# Mutations in an antibody Fv directed at KhpA

The target was the bacterial RNA-binding protein KhpA: MKEFLEYVARSLVDKPEAVHIDVEDDEGEVTLTLMVDEADMGRVIGRDGRIANAIRSLLRVMAARSGQHVELEIEPND

The starting Fv, numbered sequentially along its heavy (H:) and light (L:) chains, was: VH: DVQLQESGPSLVKPSQTLSLTCSVTGDSIKKVLWSWIRKFPGNRLEYMGYVTYDGITFYNPSLKSRISITRDTSKNQYYLDLNSVTTEDTATYYCANYRLTYWGQGTLVTVSA VL: DIVLTQSPATLSVTPGNSVSLSCRASQSVHNRLHWYQQKSHESPRLLIKYATKLMSGIPSRFSGSGSGTDFTLSINSVETEDFGMYFCQQYRNGLYTFGGGTKLEIK

All structures and binding effects were computed and would need experimental confirmation.

## H:Arg99Asn/L:Tyr91Ser

With H:Arg99Asn/L:Tyr91Ser, predicted association with the target deteriorated. H:Arg99, in CDR-H3, had formed a salt bridge with target Asp78 and a hydrogen bond to the Pro76 backbone, while L:Tyr91 in CDR-L3 only grazed the target. The candidate could not be placed reliably; losing the arginine's charge and reach may have contributed.

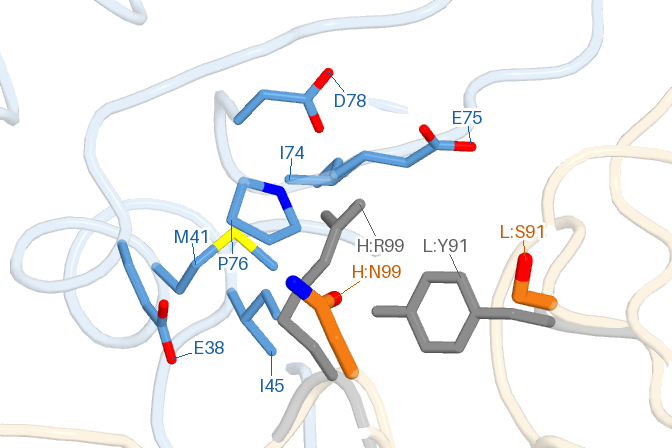
H:Arg99Asn/L:Tyr91Ser overlaid on the earlier pose, with old side chains gray, new ones orange and target residues, including Pro76 and Asp78, blue. Only one of the repeated predictions is pictured each time, with dashes for its possible hydrogen bonds; some don't hold up in repeat predictions, and the text doesn't count them.

## H:Asp54Asn

Against the current lead, still the starting Fv, H:Asp54Asn lost on predicted binding. H:Asp54 in CDR-H2 had paired with target Arg43. A neutral amide of similar size cannot keep that salt bridge, which may explain why no dependable binding mode emerged.

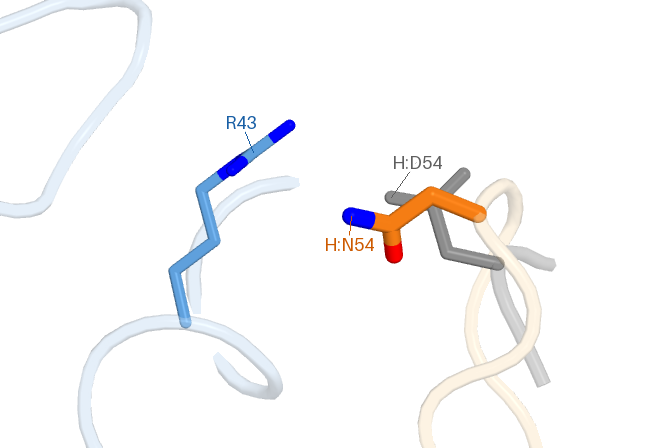
H:Asp54Asn beside target Arg43.

## H:Leu33Phe/L:Tyr91Val

The candidate with H:Leu33Phe/L:Tyr91Val was expected to bind less avidly than the current lead. H:Leu33 in CDR-H1 had rested against the target's helical Glu38 and Met41. The new complex was uncertain, so crowding by the aromatic ring was only one possible cause, alongside the change at L:91.

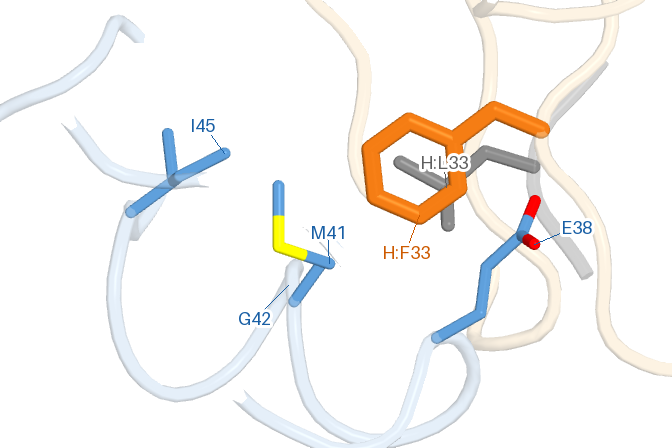
H:Leu33Phe with target Glu38, Met41, Gly42 and Ile45.

## L:Lys49His/L:Asn93His

The computed outcome of L:Lys49His/L:Asn93His was flat for binding, and the lead was unchanged. Framework position L:49 made no lasting target contact in either form. In CDR-L3, L:His93 still lay against target Arg56 but hydrogen-bonded to Glu71 instead, apparently a roughly even exchange.

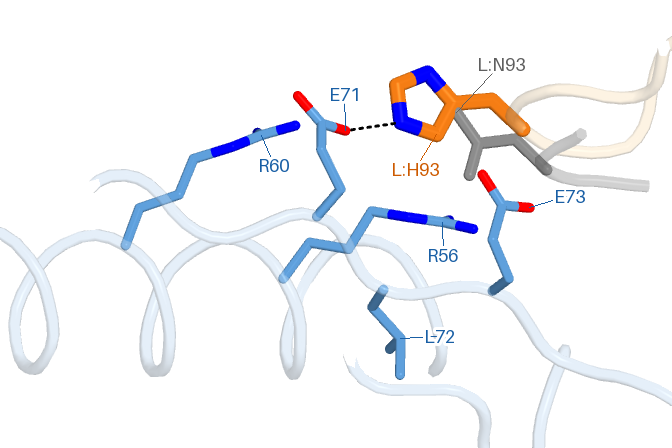
L:Asn93His near target Arg56 and Glu71.

## H:Leu33Asn/H:Tyr50Leu

With H:Leu33Asn/H:Tyr50Leu, modelled association held, and the pair was not adopted. H:Asn33 traded packing against target Glu38 and Met41 for hydrogen bonds with Glu38, while H:Leu50 in CDR-H2 lost the tyrosine's contact with target Ile45. The polar gains may have offset the lost packing.

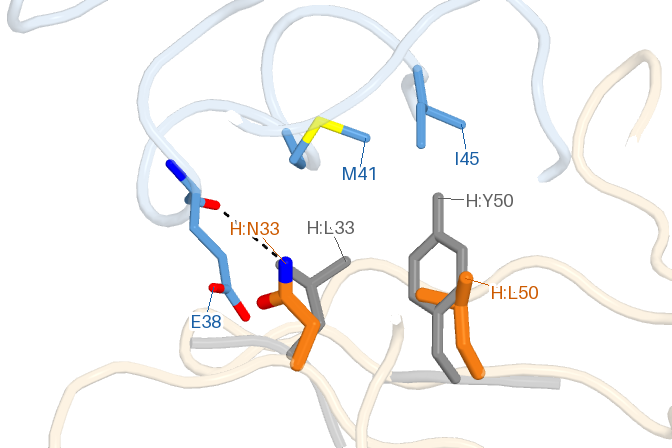
H:Leu33Asn/H:Tyr50Leu with target Glu38, Met41 and Ile45.

## H:Leu33Ile/H:Phe58Ile

Against the current lead, H:Leu33Ile/H:Phe58Ile won on predicted binding and was carried forward. H:Ile33 kept the packing against target Glu38 and Met41 and added a hydrogen bond from its backbone to Glu38. In CDR-H2, H:Ile58 settled against target Ile45 and Asp48, which phenylalanine had only brushed. H:Thr52 and H:Ile56 also gained contacts, with target Gly42 and Arg47 respectively. Together, the two branched side chains seemed to seat the heavy chain more snugly on the helix and following loop.

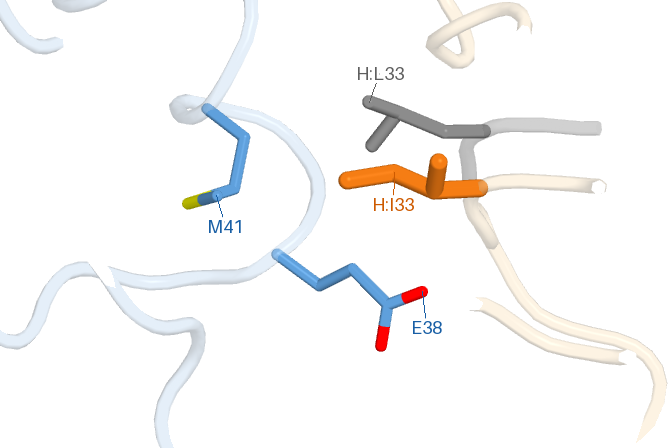
H:Leu33Ile beside target Glu38 and Met41.

## H:Ile33Lys/L:Asn93Asp

The candidate with H:Ile33Lys/L:Asn93Asp was predicted to bind far less avidly than the current lead. H:Ile33 had contacted target Glu38 and Met41, and L:Asn93 had hydrogen-bonded to target Arg56. Although both new charges looked complementary, no credible complex resulted. Burying a lysine beside Met41 may have been costly.

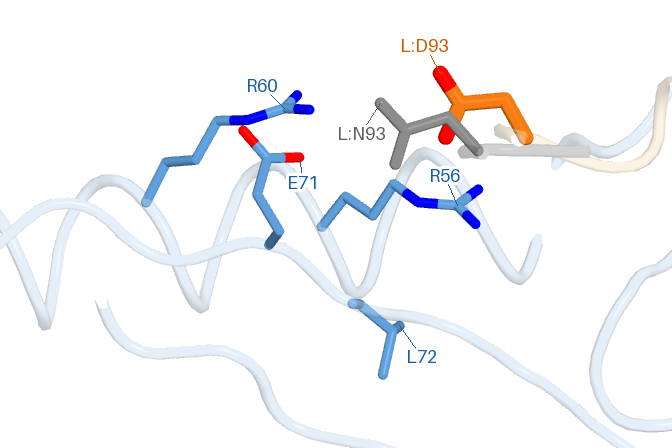
L:Asn93Asp overlaid on the earlier pose, near target Arg56, Arg60 and Glu71.

## H:Ile33Val/L:Tyr91Asp

The computed outcome of H:Ile33Val/L:Tyr91Asp was positive for binding, making this candidate the current lead. The smaller H:Val33 preserved isoleucine's contacts, and L:Asp91, like the tyrosine, scarcely reached the target. H:Thr52 gained packing against target Met41, while light-chain hydrogen bonds to target Thr33 and Arg56 disappeared. These mixed changes did not clearly explain the gain.

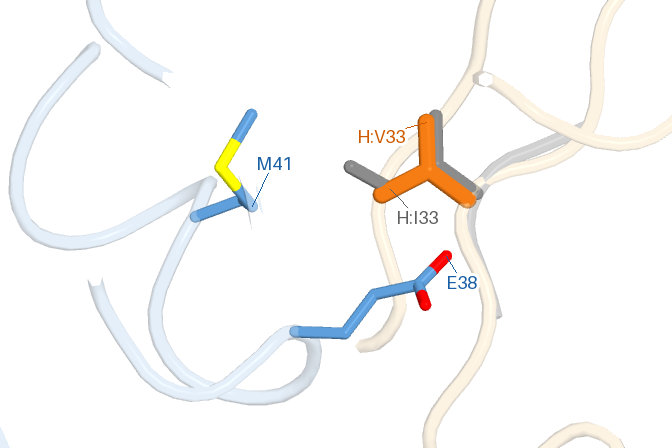
H:Ile33Val beside target Glu38 and Met41.

## H:Ile56Tyr/H:Tyr98Leu

With H:Ile56Tyr/H:Tyr98Leu, predicted association deteriorated sharply. H:Tyr56 covered target Gly42, Gly46 and Arg47 as isoleucine had, whereas H:Leu98 in CDR-H3 kept target Pro76 but lost Met41. That loss, or the extra bulk at H:56, may have outweighed a restored salt bridge between H:Asp54 and target Arg43 and a backbone hydrogen bond between H:Lys31 and target Ala39.

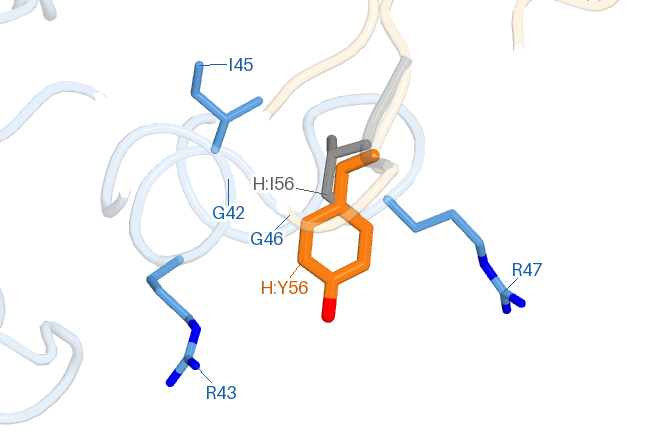
H:Ile56Tyr near target Gly42, Gly46 and Arg47.

## H:Tyr50Met/L:Asp91Ile

Against the current lead, H:Tyr50Met/L:Asp91Ile lost on modelled binding. H:Met50 only skimmed target Ile45, where the tyrosine had packed, and L:91 remained marginal beside target Glu73. Poorer packing was a tentative explanation, since the earlier candidate containing H:Leu50 had lost that contact without a net penalty.

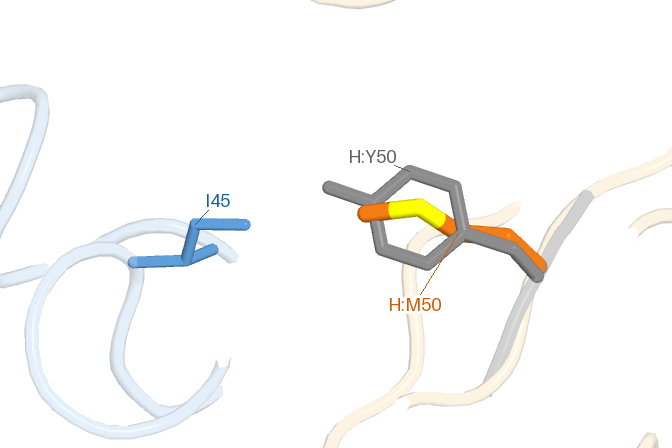
H:Tyr50Met beside target Ile45.

## H:Ile29Asn

The candidate with H:Ile29Asn was expected to bind more avidly than the current lead, and replaced it. Neither residue at this CDR-H1 position engaged the target consistently. Nearby H:Val32, however, gained a backbone hydrogen bond to target Glu38 and packing against Ala39, suggesting an indirect effect through loop conformation.

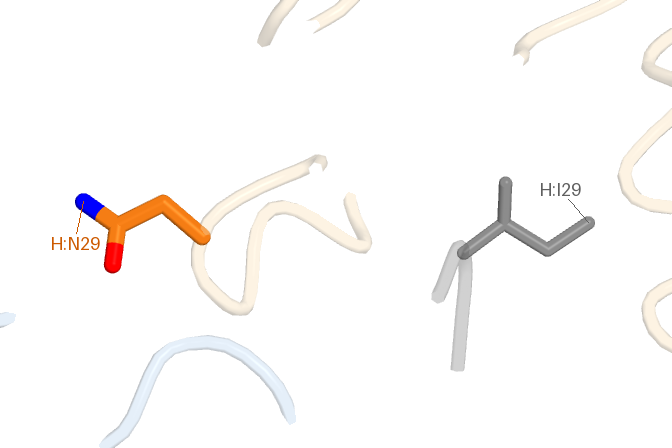
H:Ile29Asn, with the previous binder overlaid on the new pose and no target residue close enough to draw.

## L:Tyr50Phe

The computed outcome of L:Tyr50Phe was neutral for binding, and tyrosine was retained. Removing this CDR-L2 hydroxyl eliminated a hydrogen bond to target Glu75 and left only glancing contact, so the bond probably contributed little.

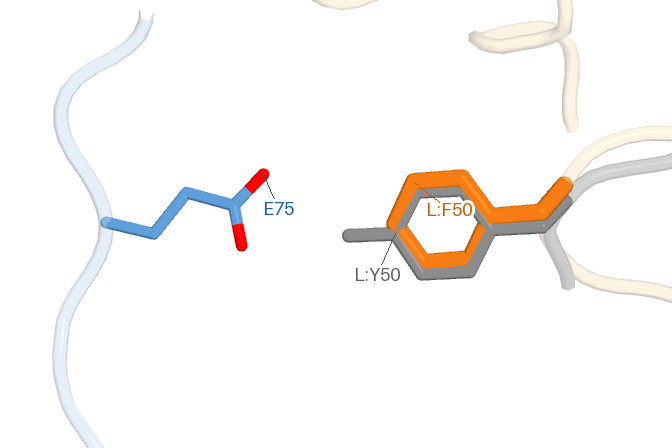
L:Tyr50Phe beside target Glu75.

## L:Arg32Met

With L:Arg32Met, predicted association weakened. L:Arg32 in CDR-L1 had formed salt bridges with Glu73 and Glu75 on a target strand. Methionine preserved the packing against Glu73 but neither bridge, implying that this acidic surface favored the positive charge itself.

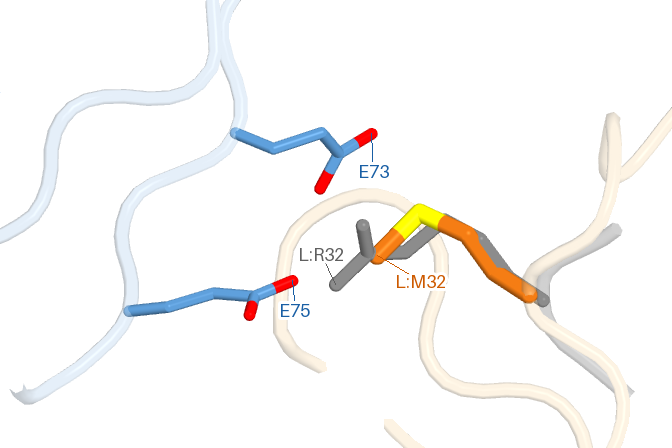
L:Arg32Met with target Glu73 and Glu75.

## H:Ile56Val/L:Arg92Lys

Against the current lead, H:Ile56Val/L:Arg92Lys tied on predicted binding and was not kept. H:Val56 lost target Arg47 but still covered Gly42 and Gly46, where the lack of side chains allows a close approach. L:Lys92 in CDR-L3 maintained the salt bridge to target Glu71. Both conservative mutations apparently preserved what mattered.

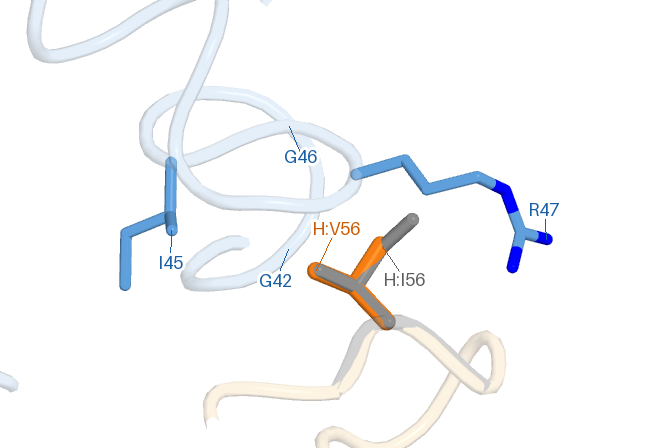
H:Ile56Val near target Gly42, Gly46 and Arg47.

## H:Thr52Ser/H:Ile58Phe

The candidate with H:Thr52Ser/H:Ile58Phe was predicted to bind much less avidly than the current lead. H:Thr52 had fitted against target Met41 and Gly42, and H:Ile58 against Ile45 and Asp48. The new orientation was unresolved; removing a methyl group, restoring the bulky ring, or both may have spoiled the fit.

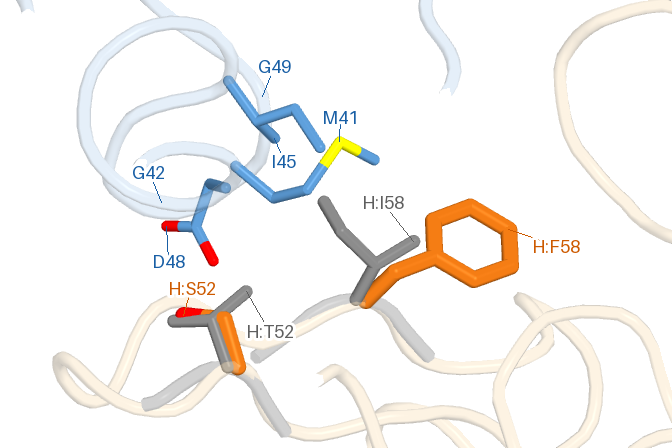
H:Thr52Ser/H:Ile58Phe overlaid on the earlier pose, near target Met41, Gly42, Ile45 and Asp48.

## H:Thr52Tyr/H:Tyr98Trp

The computed outcome of H:Thr52Tyr/H:Tyr98Trp was strongly negative for binding. Both original residues had touched target Met41, with H:Thr52 also against Gly42 and H:Tyr98 against Pro76. No reliable complex emerged, possibly because this region could not accommodate two enlarged side chains.

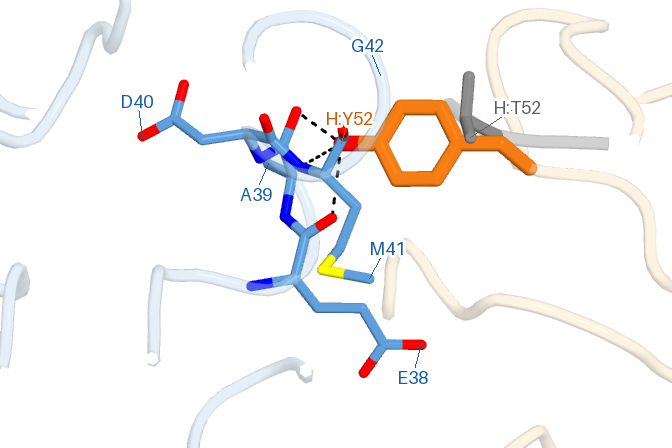
H:Thr52Tyr beside target Glu38 through Gly42.

## H:Tyr53His/H:Ile58Ala

With H:Tyr53His/H:Ile58Ala, modelled association deteriorated greatly. H:His53 kept the contact with target Ala39, but H:Ala58 no longer reached Ile45 or Asp48. H:Tyr50 and H:Thr52 also lost their packing against target Ile45 and Met41, respectively. Truncation at H:58 plausibly loosened the whole patch, although it was not tested alone.

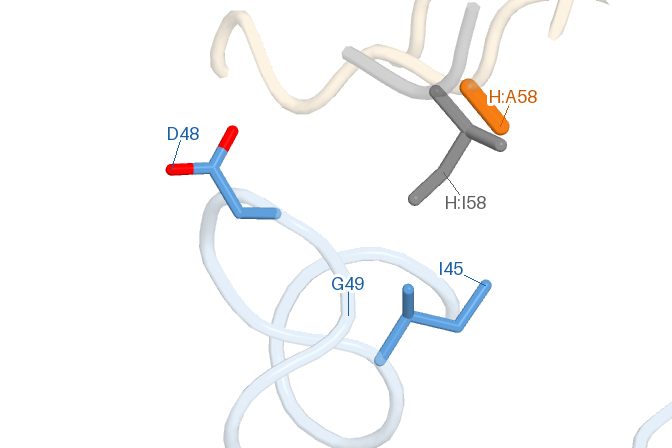
H:Ile58Ala with target Ile45, Asp48 and Gly49.

## H:Arg99Gln/L:Arg92Lys

Against the current lead, H:Arg99Gln/L:Arg92Lys drew level on predicted binding and was not adopted. H:Gln99 gave up a salt bridge to target Glu75 and a hydrogen bond to the Pro76 backbone. It stayed against Pro76 and gained a possibly compensating hydrogen bond to target Glu38. L:Lys92 again paired with target Glu71.

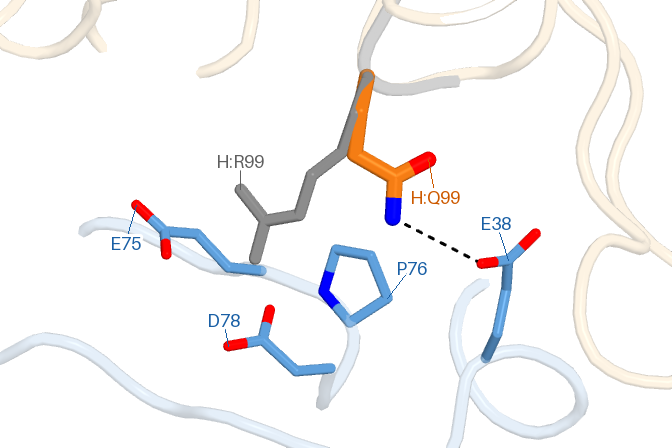
H:Arg99Gln with target Glu38, Glu75, Pro76 and Asp78.

## H:Ile29Asn/H:Leu33Val/H:Phe58Ile/L:Tyr91Asp

The best design overall carried these four mutations. Its interface was modelled with confidence, and its predicted binding far exceeded that of the starting Fv.

Its sequence was: VH: DVQLQESGPSLVKPSQTLSLTCSVTGDSNKKVVWSWIRKFPGNRLEYMGYVTYDGITIYNPSLKSRISITRDTSKNQYYLDLNSVTTEDTATYYCANYRLTYWGQGTLVTVSA VL: DIVLTQSPATLSVTPGNSVSLSCRASQSVHNRLHWYQQKSHESPRLLIKYATKLMSGIPSRFSGSGSGTDFTLSINSVETEDFGMYFCQQDRNGLYTFGGGTKLEIK

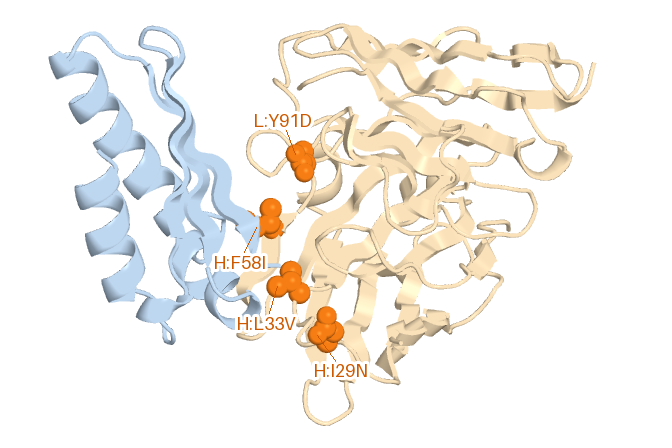
The final complex, with the target pale blue, the binder pale orange and side chains that differ from the start as orange spheres.

The predictions favored close heavy-chain packing along the target's helix and loop from Glu38 to Asp48. Compact, beta-branched residues suited this surface: valine or isoleucine at H:33 and H:56, threonine at H:52 and isoleucine at H:58. H:Tyr50 covered target Ile45, and H:Tyr98 spanned Met41 and Pro76. The backbones of H:32 and H:33 bonded to target Glu38, the former apparently helped by H:Asn29.

At the target's acidic strand, the predictions favored positive charge: L:Arg32 facing Glu73 and Glu75, and arginine or lysine at L:92 facing Glu71. A long polar side chain, arginine or glutamine, served at H:99, and the L:Tyr50 hydroxyl was dispensable.

The clearest changes to avoid were neutralizing L:Arg32 and, at least in the starting Fv, H:Asp54. On the less direct evidence of paired mutations, the predictions also disfavored phenylalanine or lysine at H:33, shrinking or enlarging H:Thr52 or H:Ile58, and replacing H:Tyr98.